Redesigning an antibody against a LysM domain-containing protein

The target was a LysM domain-containing protein from the Terrabacteria group.

Target sequence: MIPAHPDAKPATNSTVQKYTVQEGDDLYSIAQQFYGDVKLAGMIYQANKKVLGGDPDTLTPGIELTLPSR

Starting antibody Fv: VH: EVQLVESGGDLVKPGGSLKLSCAASGFTFSKFGMSWVRQTPDKRLEWVATIKSDGSSTYYPDTVKGRFTISRDNAKNTLYLQMSSLKSEDTAMYYCTRLSLFYDPSNNNYTYWGQGTSVTVSS VL: NIMMTQSPSSLAVSAGEKVTMNCKSSQSFLNRRGRGNRVAWYQQKPGQSPKLLIYWHLLRASGVPDRFTGSGSGTDFTLTISSVQTEDLAVYYCHQYFEYPFQTFGGGTKLEIK

Predicted starting complex, target first:
């Protein structure tokens, strides 16, 4: 299990979070950290297609992602 | 329907050269990184090259680095593998693949393999 | 360079039996933000190209029956078939992509049905 990220969202009523990609991240690890569910990686990709250029493997450290609420 | 169709496999002598092609269809080719994976006669699988979606970076294992060059033509939806200084251990079925870090059916990001093209390096 | 050592190299079982096969990596990535979970399993039936069964060490690919289960962490990864069917005759490969696009495959486990 991946440890909680220090920027983990508050427990209630967050609609949208921002997250800056760290070295070694992928969409699965981010989904696990912020949602506790790796299957939500697809939701992160959908919300960030523009910044990723539509390339599912483009996840450069320093890119800012929008982490949508469930 | 996604299709990856390899061609250009042949019998070549050691030290020879060969260029493989892979025609891609059924997806936006320029959005995806592409790879070559080979299967040797003993059925082992070996990754041999990857190229980023825009062609900006290429990657190789030490076994082929300096001898093989992966390239792509996004206008023609075609992936290439230029092989030189061929050795008998390069004998294999060569697969064109779309192997993604991020497999995700909800976004139509699937893993695809072609049918392969056969390369034999023999005296 | 990360090696994947796969065992057993072959086995034969009767339909309905449970099968377990193992894959061991020469290096662990547990503390690399989940990179150590970048393990896939492929099925290759005779005359066919490899087909993805499991990704991210435990997730089933689209259309894969629930009798196939991936598990493991660290250096030790397992594919389990809970009740083998005759159509499961294949060679099974583990695949690490810890530092994508660098990747390696295990040597394969040939499954035969008695």
């Amino acid at each position: 299990m991946i440890p909680a990220h220090p920027d983990a969202k508050p427990a209630t009523n967050s609609t949208v979070q921002k997250y800056t990609v760290q070295e070694g991240d992928d969409l699965y690890s981010i989904a696990q950290q912020f949602y506790g569910d790796v299957k939500l990686a697809g939701m992160i990709y959908q919300a960030n297609k523009k910044v990723l250029g539509g390339d599912p493997d483009t996840l450069t450290p320093g890119i800012e992602l929008t982490l949508p609420s469930r | 329907e996604v299709q990856l169709v390899e061609s250009g496999g042949d019998l070549v002598k050691p030290g020879g050269s060969l260029k493989l092609s892979c025609a891609a269809s059924g997806f936006t080719f320029s959005k995806f990184g592409m790879s070559w994976v080979r299967q040797t006669p003993d059925k082992r699988l070996e990754w041999v090259a990857t190229i980023k979606s825009d062609g900006s970076s290429t990657y190789y294992p030490d076994t082929v680095k300096g001898r093989f060059t992966i390239s792509r033509d996004n206008a023609k939806n075609t992936l290439y593998l230029q092989m030189s200084s061929l050795k008998s251990e390069d004998t294999a079925m060569y697969y064109c693949t779309r192997l993604s870090l991020f497999y995700d059916p909800s976004n139509n990001n699937y893993t695809y393999w072609g049918q392969g093209t056969s390369v034999t390096v023999s005296s | 360079n990360i090696m994947m050592t796969q065992s057993p190299s072959s086995l034969a079982v009767s339909a309905g039996e449970k099968v377990t096969m193992n894959c061991k990596s020469s290096q662990s990535f547990l503390n690399r933000r989940g990179r150590g979970n970048r393990v896939a399993w492929y099925q290759q039936k005779p005359g066919q190209s490899p087909k993805l069964l499991i990704y991210w060490h435990l997730l089933r690919a689209s259309g894969v029956p629930d009798r196939f289960t991936g598990s493991g962490s660290g250096t030790d990864f397992t594919l389990t078939i809970s009740s083998v069917q005759t159509e499961d005759l294949a060679v099974y490969y583990c695949h690490q992509y810890f530092e994508y696009p660098f990747q390696t495959f295990g040597g394969g486990t040939k499954l035969e049905i008695k």

All structures and effects on binding described here were computed, and none was tested by experiment.

With H:S100M/L:L59I applied in the first design, predicted binding was greatly reduced. (H: and L: mark the antibody's heavy and light chains, each numbered sequentially; target residues have no prefix.) H:Ser100 in CDR-H3 had hydrogen-bonded to Asp57, and L:Leu59 in CDR-L2 had rested against Tyr28 and Val38. The variant could not be placed reliably on the target. Methionine lacks serine's hydroxyl and isoleucine branches closer to the backbone than leucine, so either could have spoiled the fit. The starting antibody remained the current lead.

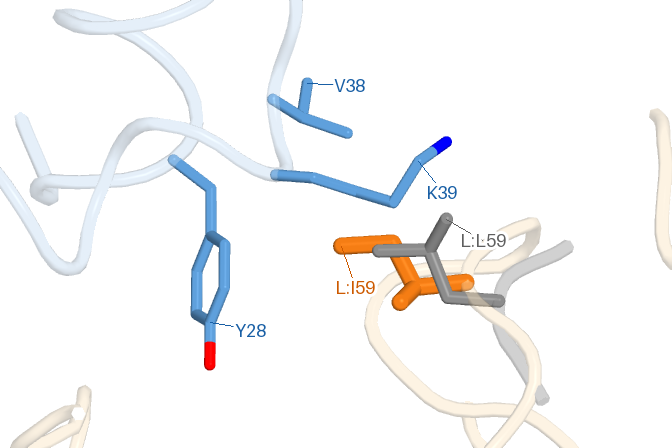
L:L59I is shown beside Tyr28, Val38 and Lys39, with the old side chain gray, the new one orange and target residues blue. These views use one predicted model apiece and draw its polar contacts as dashes; some don't hold up in repeat predictions, and the text doesn't count them.

When H:G33S/H:K52L/L:R32E was introduced into the current lead, modeled binding was weakened. H:Ser33 in CDR-H1 only brushed Asp55, where glycine had made no lasting contact. Position H:52 stayed clear of the target, and L:32 grazed Gly24 as before. Elsewhere, H:Ser53 lost its hydrogen bond to Asp55, and H:Asn107 lost its bond to the Gly42 backbone and its packing against Tyr45. These indirect losses may explain the decline, and the design was set aside.

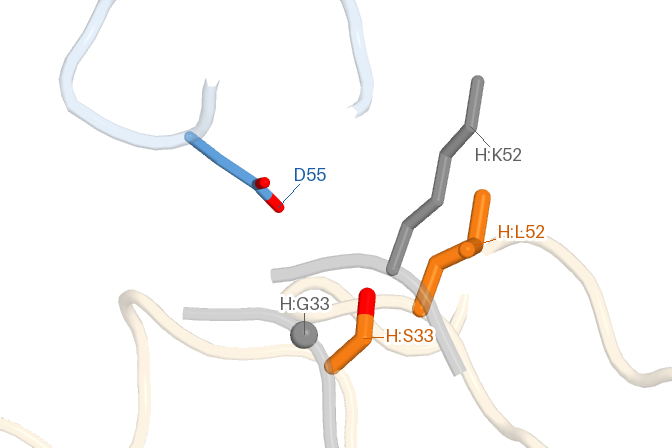
H:G33S/H:K52L is shown with target Asp55.

Per the model, binding after H:S106Y/L:W56L/L:L59V fell far below that of the current lead. L:Trp56 in CDR-L2 had covered Asp26, Tyr28 and Val38, sharing the last two with L:Leu59, while H:Ser106 had only skimmed Gly42 and Gln46. No dependable complex emerged. Shrinking both light-chain residues plausibly left Tyr28 and Val38 poorly covered, though the bulky new tyrosine could also have interfered.

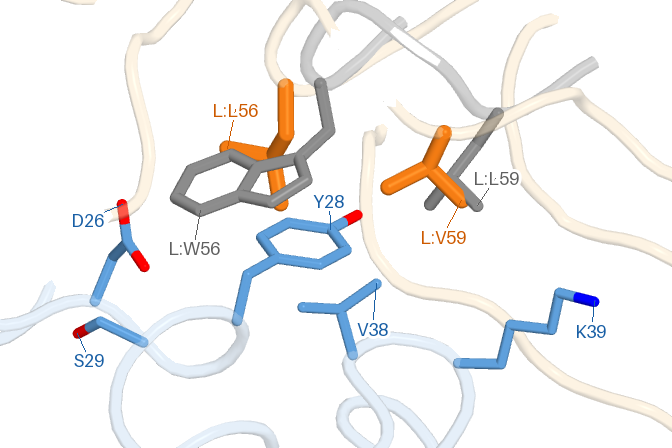
L:W56L/L:L59V is shown with target residues including Asp26, Tyr28 and Val38.

With H:K52L/L:Q103S in place, the binder was predicted to outperform the current lead. Neither H:52 in CDR-H2 nor L:103 in CDR-L3 touched the target consistently, before or after, so their contacts do not explain the gain. A backbone-to-backbone hydrogen bond did appear between L:Arg35 and Gly24, suggesting that the loops had settled differently. Both substitutions were carried forward.

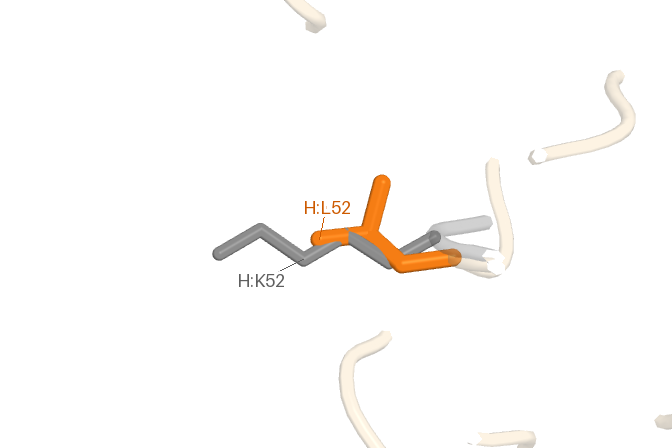
H:K52L is shown, with no target residue near enough to draw.

The model indicated that H:F102V/L:W56I/L:L59I severely weakened the interface. In the current lead, H:Phe102 of CDR-H3 nestled among Leu27, Tyr28, Ala41, Tyr45 and Pro56, a largely hydrophobic patch suited to an aromatic ring. L:Trp56 hydrogen-bonded to Asp26 and, with L:Leu59, covered Tyr28 and Val38. The variant had no trustworthy placement. Its smaller, branched side chains probably could not replace the broad surfaces of the two aromatic residues.

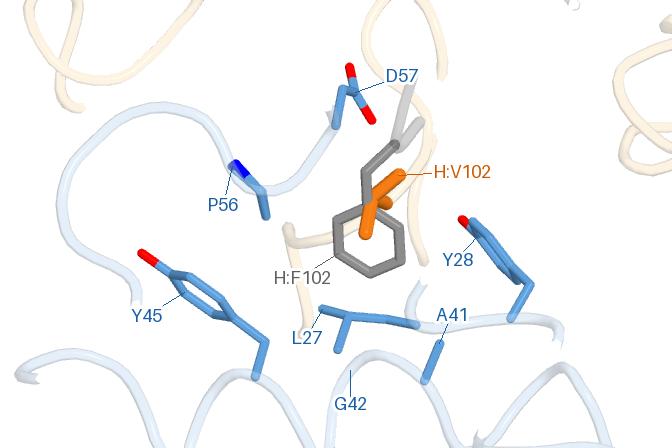
H:F102V is shown among target residues including Leu27, Tyr28, Tyr45 and Pro56.

With H:L101P/H:N107P/L:R32I applied, binding was expected to be sharply reduced. The backbone of H:Leu101 had hydrogen-bonded to Asp57. H:Asn107 only grazed Gly42, Tyr45 and Gln46 in this lead, and L:Arg32 had no regular partner. The new contacts could not be established, but proline has no backbone NH to donate and restricts the chain's shape, so two prolines may have distorted CDR-H3.

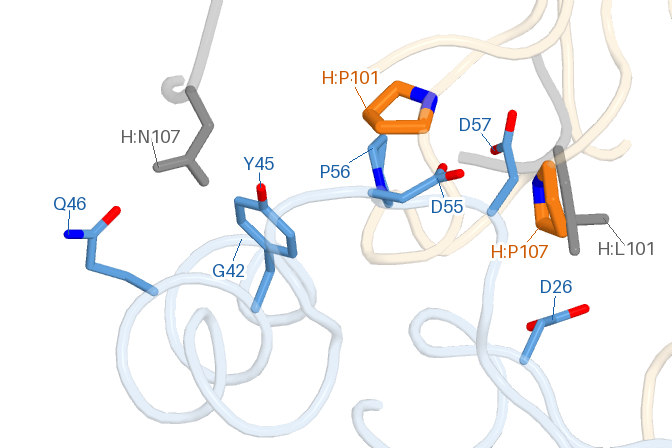
H:L101P/H:N107P is overlaid on the earlier design's pose, near target Gly42, Tyr45, Gln46 and Asp57.

When H:R98E/H:F102G/L:N31H was introduced, predicted binding was much weakened, and no clear binding mode remained. H:Arg98 had lightly touched Pro56, and L:Asn31 had made no persistent contact. Glycine at H:102 removed the whole ring from the hydrophobic patch, a likely cost. However, the charge reversal at H:98 could also have been unfavorable near the acidic loop bearing Asp55 and Asp57.

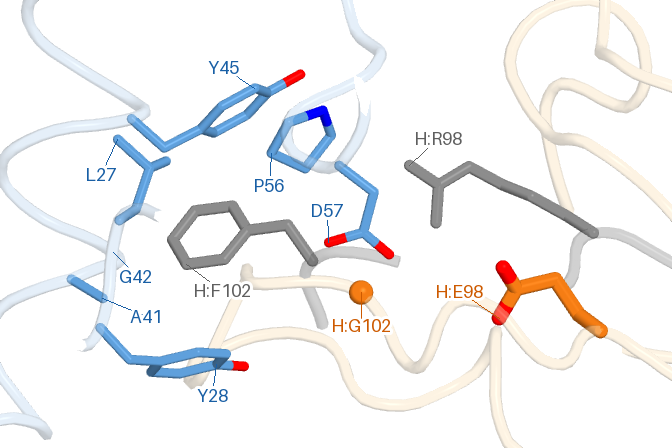
H:R98E/H:F102G is shown with target residues including Tyr28, Tyr45, Pro56 and Asp57.

Per the model, binding after H:F102W/L:G34A/L:Y100D moved steeply downward. L:Tyr100 in CDR-L3 had leaned on Asp57 and hydrogen-bonded to it, while L:Gly34 lay just within reach of Gly24, Asp26 and Ser29. Without a reliable structure, several explanations stayed open. Aspartate could have repelled Asp57, tryptophan could have overfilled the space occupied by H:Phe102, or alanine could have strained CDR-L1.

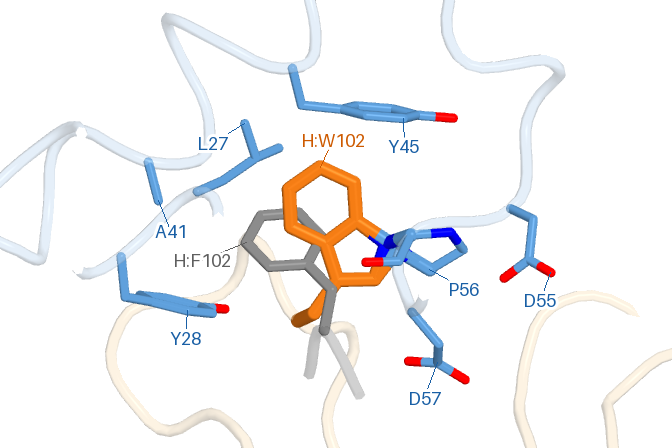
H:F102W is shown with target residues including Leu27, Tyr28, Ala41 and Tyr45.

With H:S53Y/H:N107S/L:W56M in place, the binder was predicted to fall far short of the current lead. H:Ser53 in CDR-H2 had held Asp55 through a hydrogen bond and close packing, which the much longer tyrosine was unlikely to reproduce. Methionine lacks both the flat ring of L:Trp56 and the NH it could offer Asp26, whereas H:Asn107 had only light contacts to lose. The modeled complex was too uncertain to show what gave way.

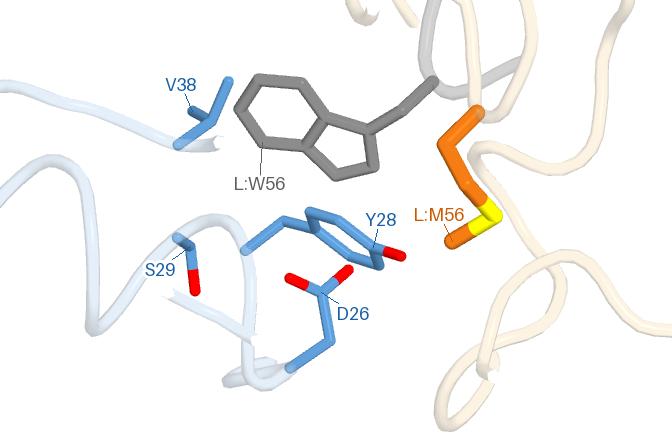
L:W56M is shown with target Asp26, Tyr28, Ser29 and Val38.

The model indicated that H:G33S/L:R32E/L:L58Y strengthened the interface. None of the replaced residues had held a steady contact. Now H:Ser33 hydrogen-bonded to Asp55 and Asp57 and packed against the latter, as suits a small hydroxyl donor beside carboxylates. H:Ser53 also gained a backbone hydrogen bond to Asp55, while L:Glu32 merely brushed Gly24 and L:Tyr58 grazed Val38. This design became the current lead.

The serine offered the most visible explanation, but it was never tested alone. H:G33S and L:R32E had both appeared in the second design, which fared worse than the start and differed from this one only in lacking L:Q103S and L:L58Y. The serine's bonds therefore seemed to depend on the surrounding sequence.

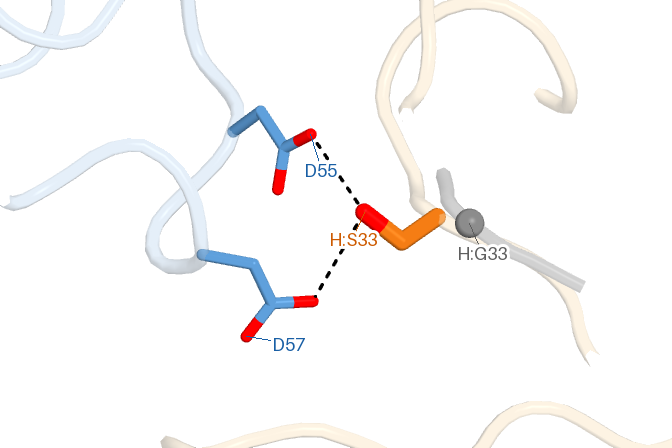
H:G33S is shown with target Asp55 and Asp57.

With H:F102I/L:R38F applied to the new lead, computed binding was greatly reduced. L:Arg38 in CDR-L1 had formed a salt bridge with Asp26 and hydrogen bonds to the backbone of Gly24 and Asp25. A phenylalanine side chain can do neither, and isoleucine at H:102 offered the hydrophobic patch less surface. Either loss might explain why the variant found no convincing fit.

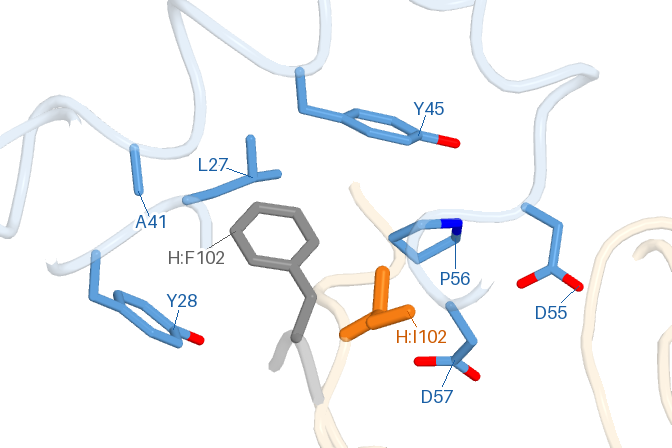
H:F102I is overlaid on the earlier design's pose, near target Leu27, Tyr28, Tyr45 and Pro56.

When L:E32R/L:R35Y was introduced, modeled binding was severely weakened. L:Arg35 had made a salt bridge with Glu23, along with packing and a backbone hydrogen bond at Gly24, but tyrosine kept no stable contact. The restored L:Arg32 skimmed Gln22 instead of Gly24. Elsewhere, L:Arg33 stopped packing against Asp25, and the hydrogen bonds from H:Ser33 to Asp57 and H:Asn107 to Gly42 disappeared. Losing the hold on this acidic loop may have loosened the wider interface.

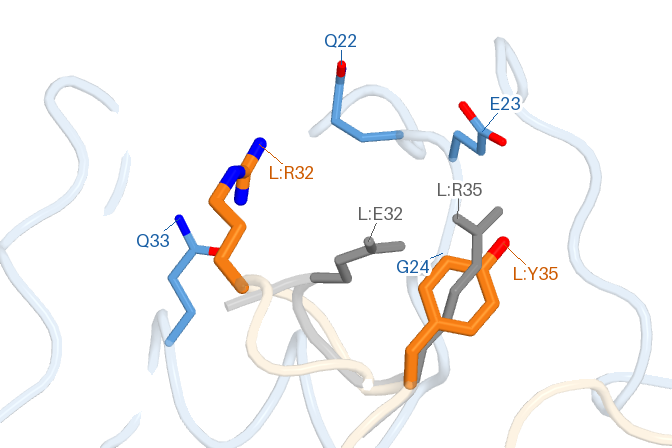
L:E32R/L:R35Y is shown with target Gln22, Glu23, Gly24 and Gln33.

Per the model, binding after H:F32Y/H:S33Y/L:R35H dropped far below that of the current lead, leaving the binder's position uncertain. H:Phe32 had scarcely touched Asp55, but the other two positions had more at stake. Tyrosine was probably too large to bridge Asp55 and Asp57 as H:Ser33 had. Histidine, shorter than arginine and mostly neutral, was unlikely to preserve the salt bridge to Glu23.

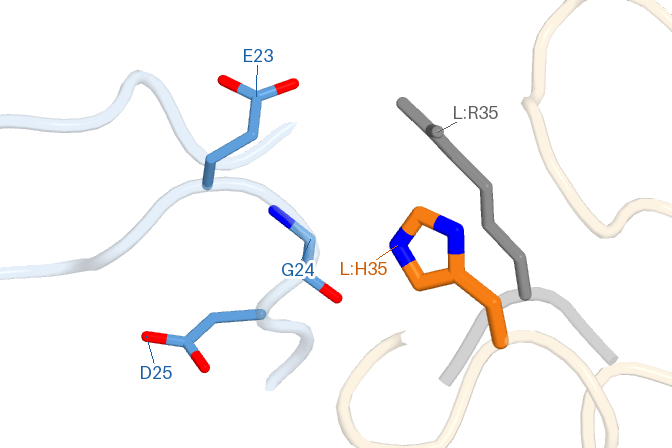
L:R35H is shown with target Glu23, Gly24 and Asp25.

With H:Y103F/L:Y100V in place, the binder was predicted to trail the current lead by a wide margin. H:Tyr103 had bonded to Tyr28 through its own backbone, which phenylalanine could in principle still do. Valine at L:100 removed the ring and hydroxyl that had engaged Asp57. That made it the likelier cause, although the substitutions were not separated and no credible complex was obtained.

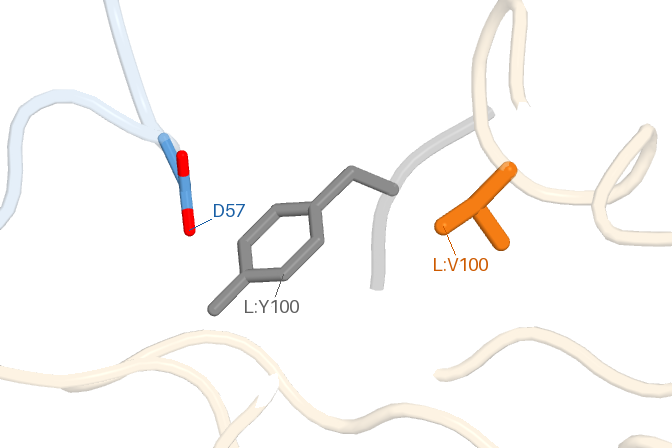
L:Y100V is shown with target Asp57.

The model indicated that H:N107D/L:Y55W greatly weakened the interface. In the current lead, H:Asn107 hydrogen-bonded to Gln46 and the Gly42 backbone and lay against Tyr45, while the framework residue L:Tyr55 rested on Tyr28. The variant's contacts were unresolved. Aspartate resembles asparagine in shape, but its charged side chain cannot donate a hydrogen bond, and tryptophan may have crowded Tyr28.

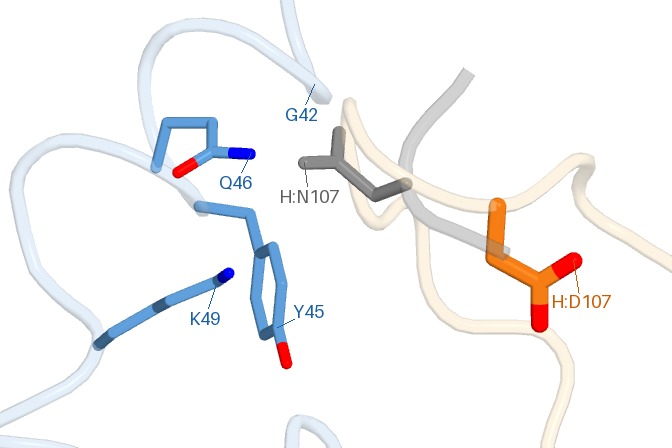
H:N107D is overlaid on the earlier design's pose, near target Gly42, Tyr45, Gln46 and Lys49.

The best design overall was the tenth, carrying H:G33S/H:K52L/L:R32E/L:L58Y/L:Q103S. Its predicted binding was far better than that of the starting antibody, and its interface was modeled with moderate confidence.

Final sequence: VH: EVQLVESGGDLVKPGGSLKLSCAASGFTFSKFSMSWVRQTPDKRLEWVATILSDGSSTYYPDTVKGRFTISRDNAKNTLYLQMSSLKSEDTAMYYCTRLSLFYDPSNNNYTYWGQGTSVTVSS VL: NIMMTQSPSSLAVSAGEKVTMNCKSSQSFLNERGRGNRVAWYQQKPGQSPKLLIYWHYLRASGVPDRFTGSGSGTDFTLTISSVQTEDLAVYYCHQYFEYPFSTFGGGTKLEIK

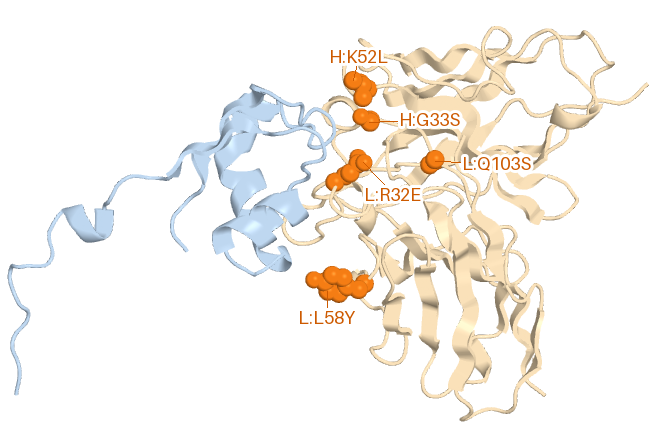
The final complex is shown with the target pale blue, the binder pale orange and the side chains that differ from the start as orange spheres.

The predictions favor a binder that covers this target's hydrophobic surface with aromatic rings: phenylalanine at H:102 among Leu27, Tyr28, Ala41, Tyr45 and Pro56, and tryptophan at L:56 over Asp26, Tyr28 and Val38, supported by L:Tyr55 and L:Leu59. Along the acidic loop from Glu23 to Asp26, they favor arginines at L:33, L:35 and L:38. Around Asp55 and Asp57, they favor hydrogen-bond donors, namely small serines at H:33, H:53 and H:100, tyrosine at L:100 and the backbone of H:Leu101. A neutral amide at H:107 suits Gly42 and Gln46.

Because every design combined substitutions, these preferences are inferences. With that limit, the predictions argue against resizing the central aromatic residues, replacing the salt-bridging arginines, swapping the bonding serines for bulky side chains, putting prolines in CDR-H3 or adding negative charge beside Asp57.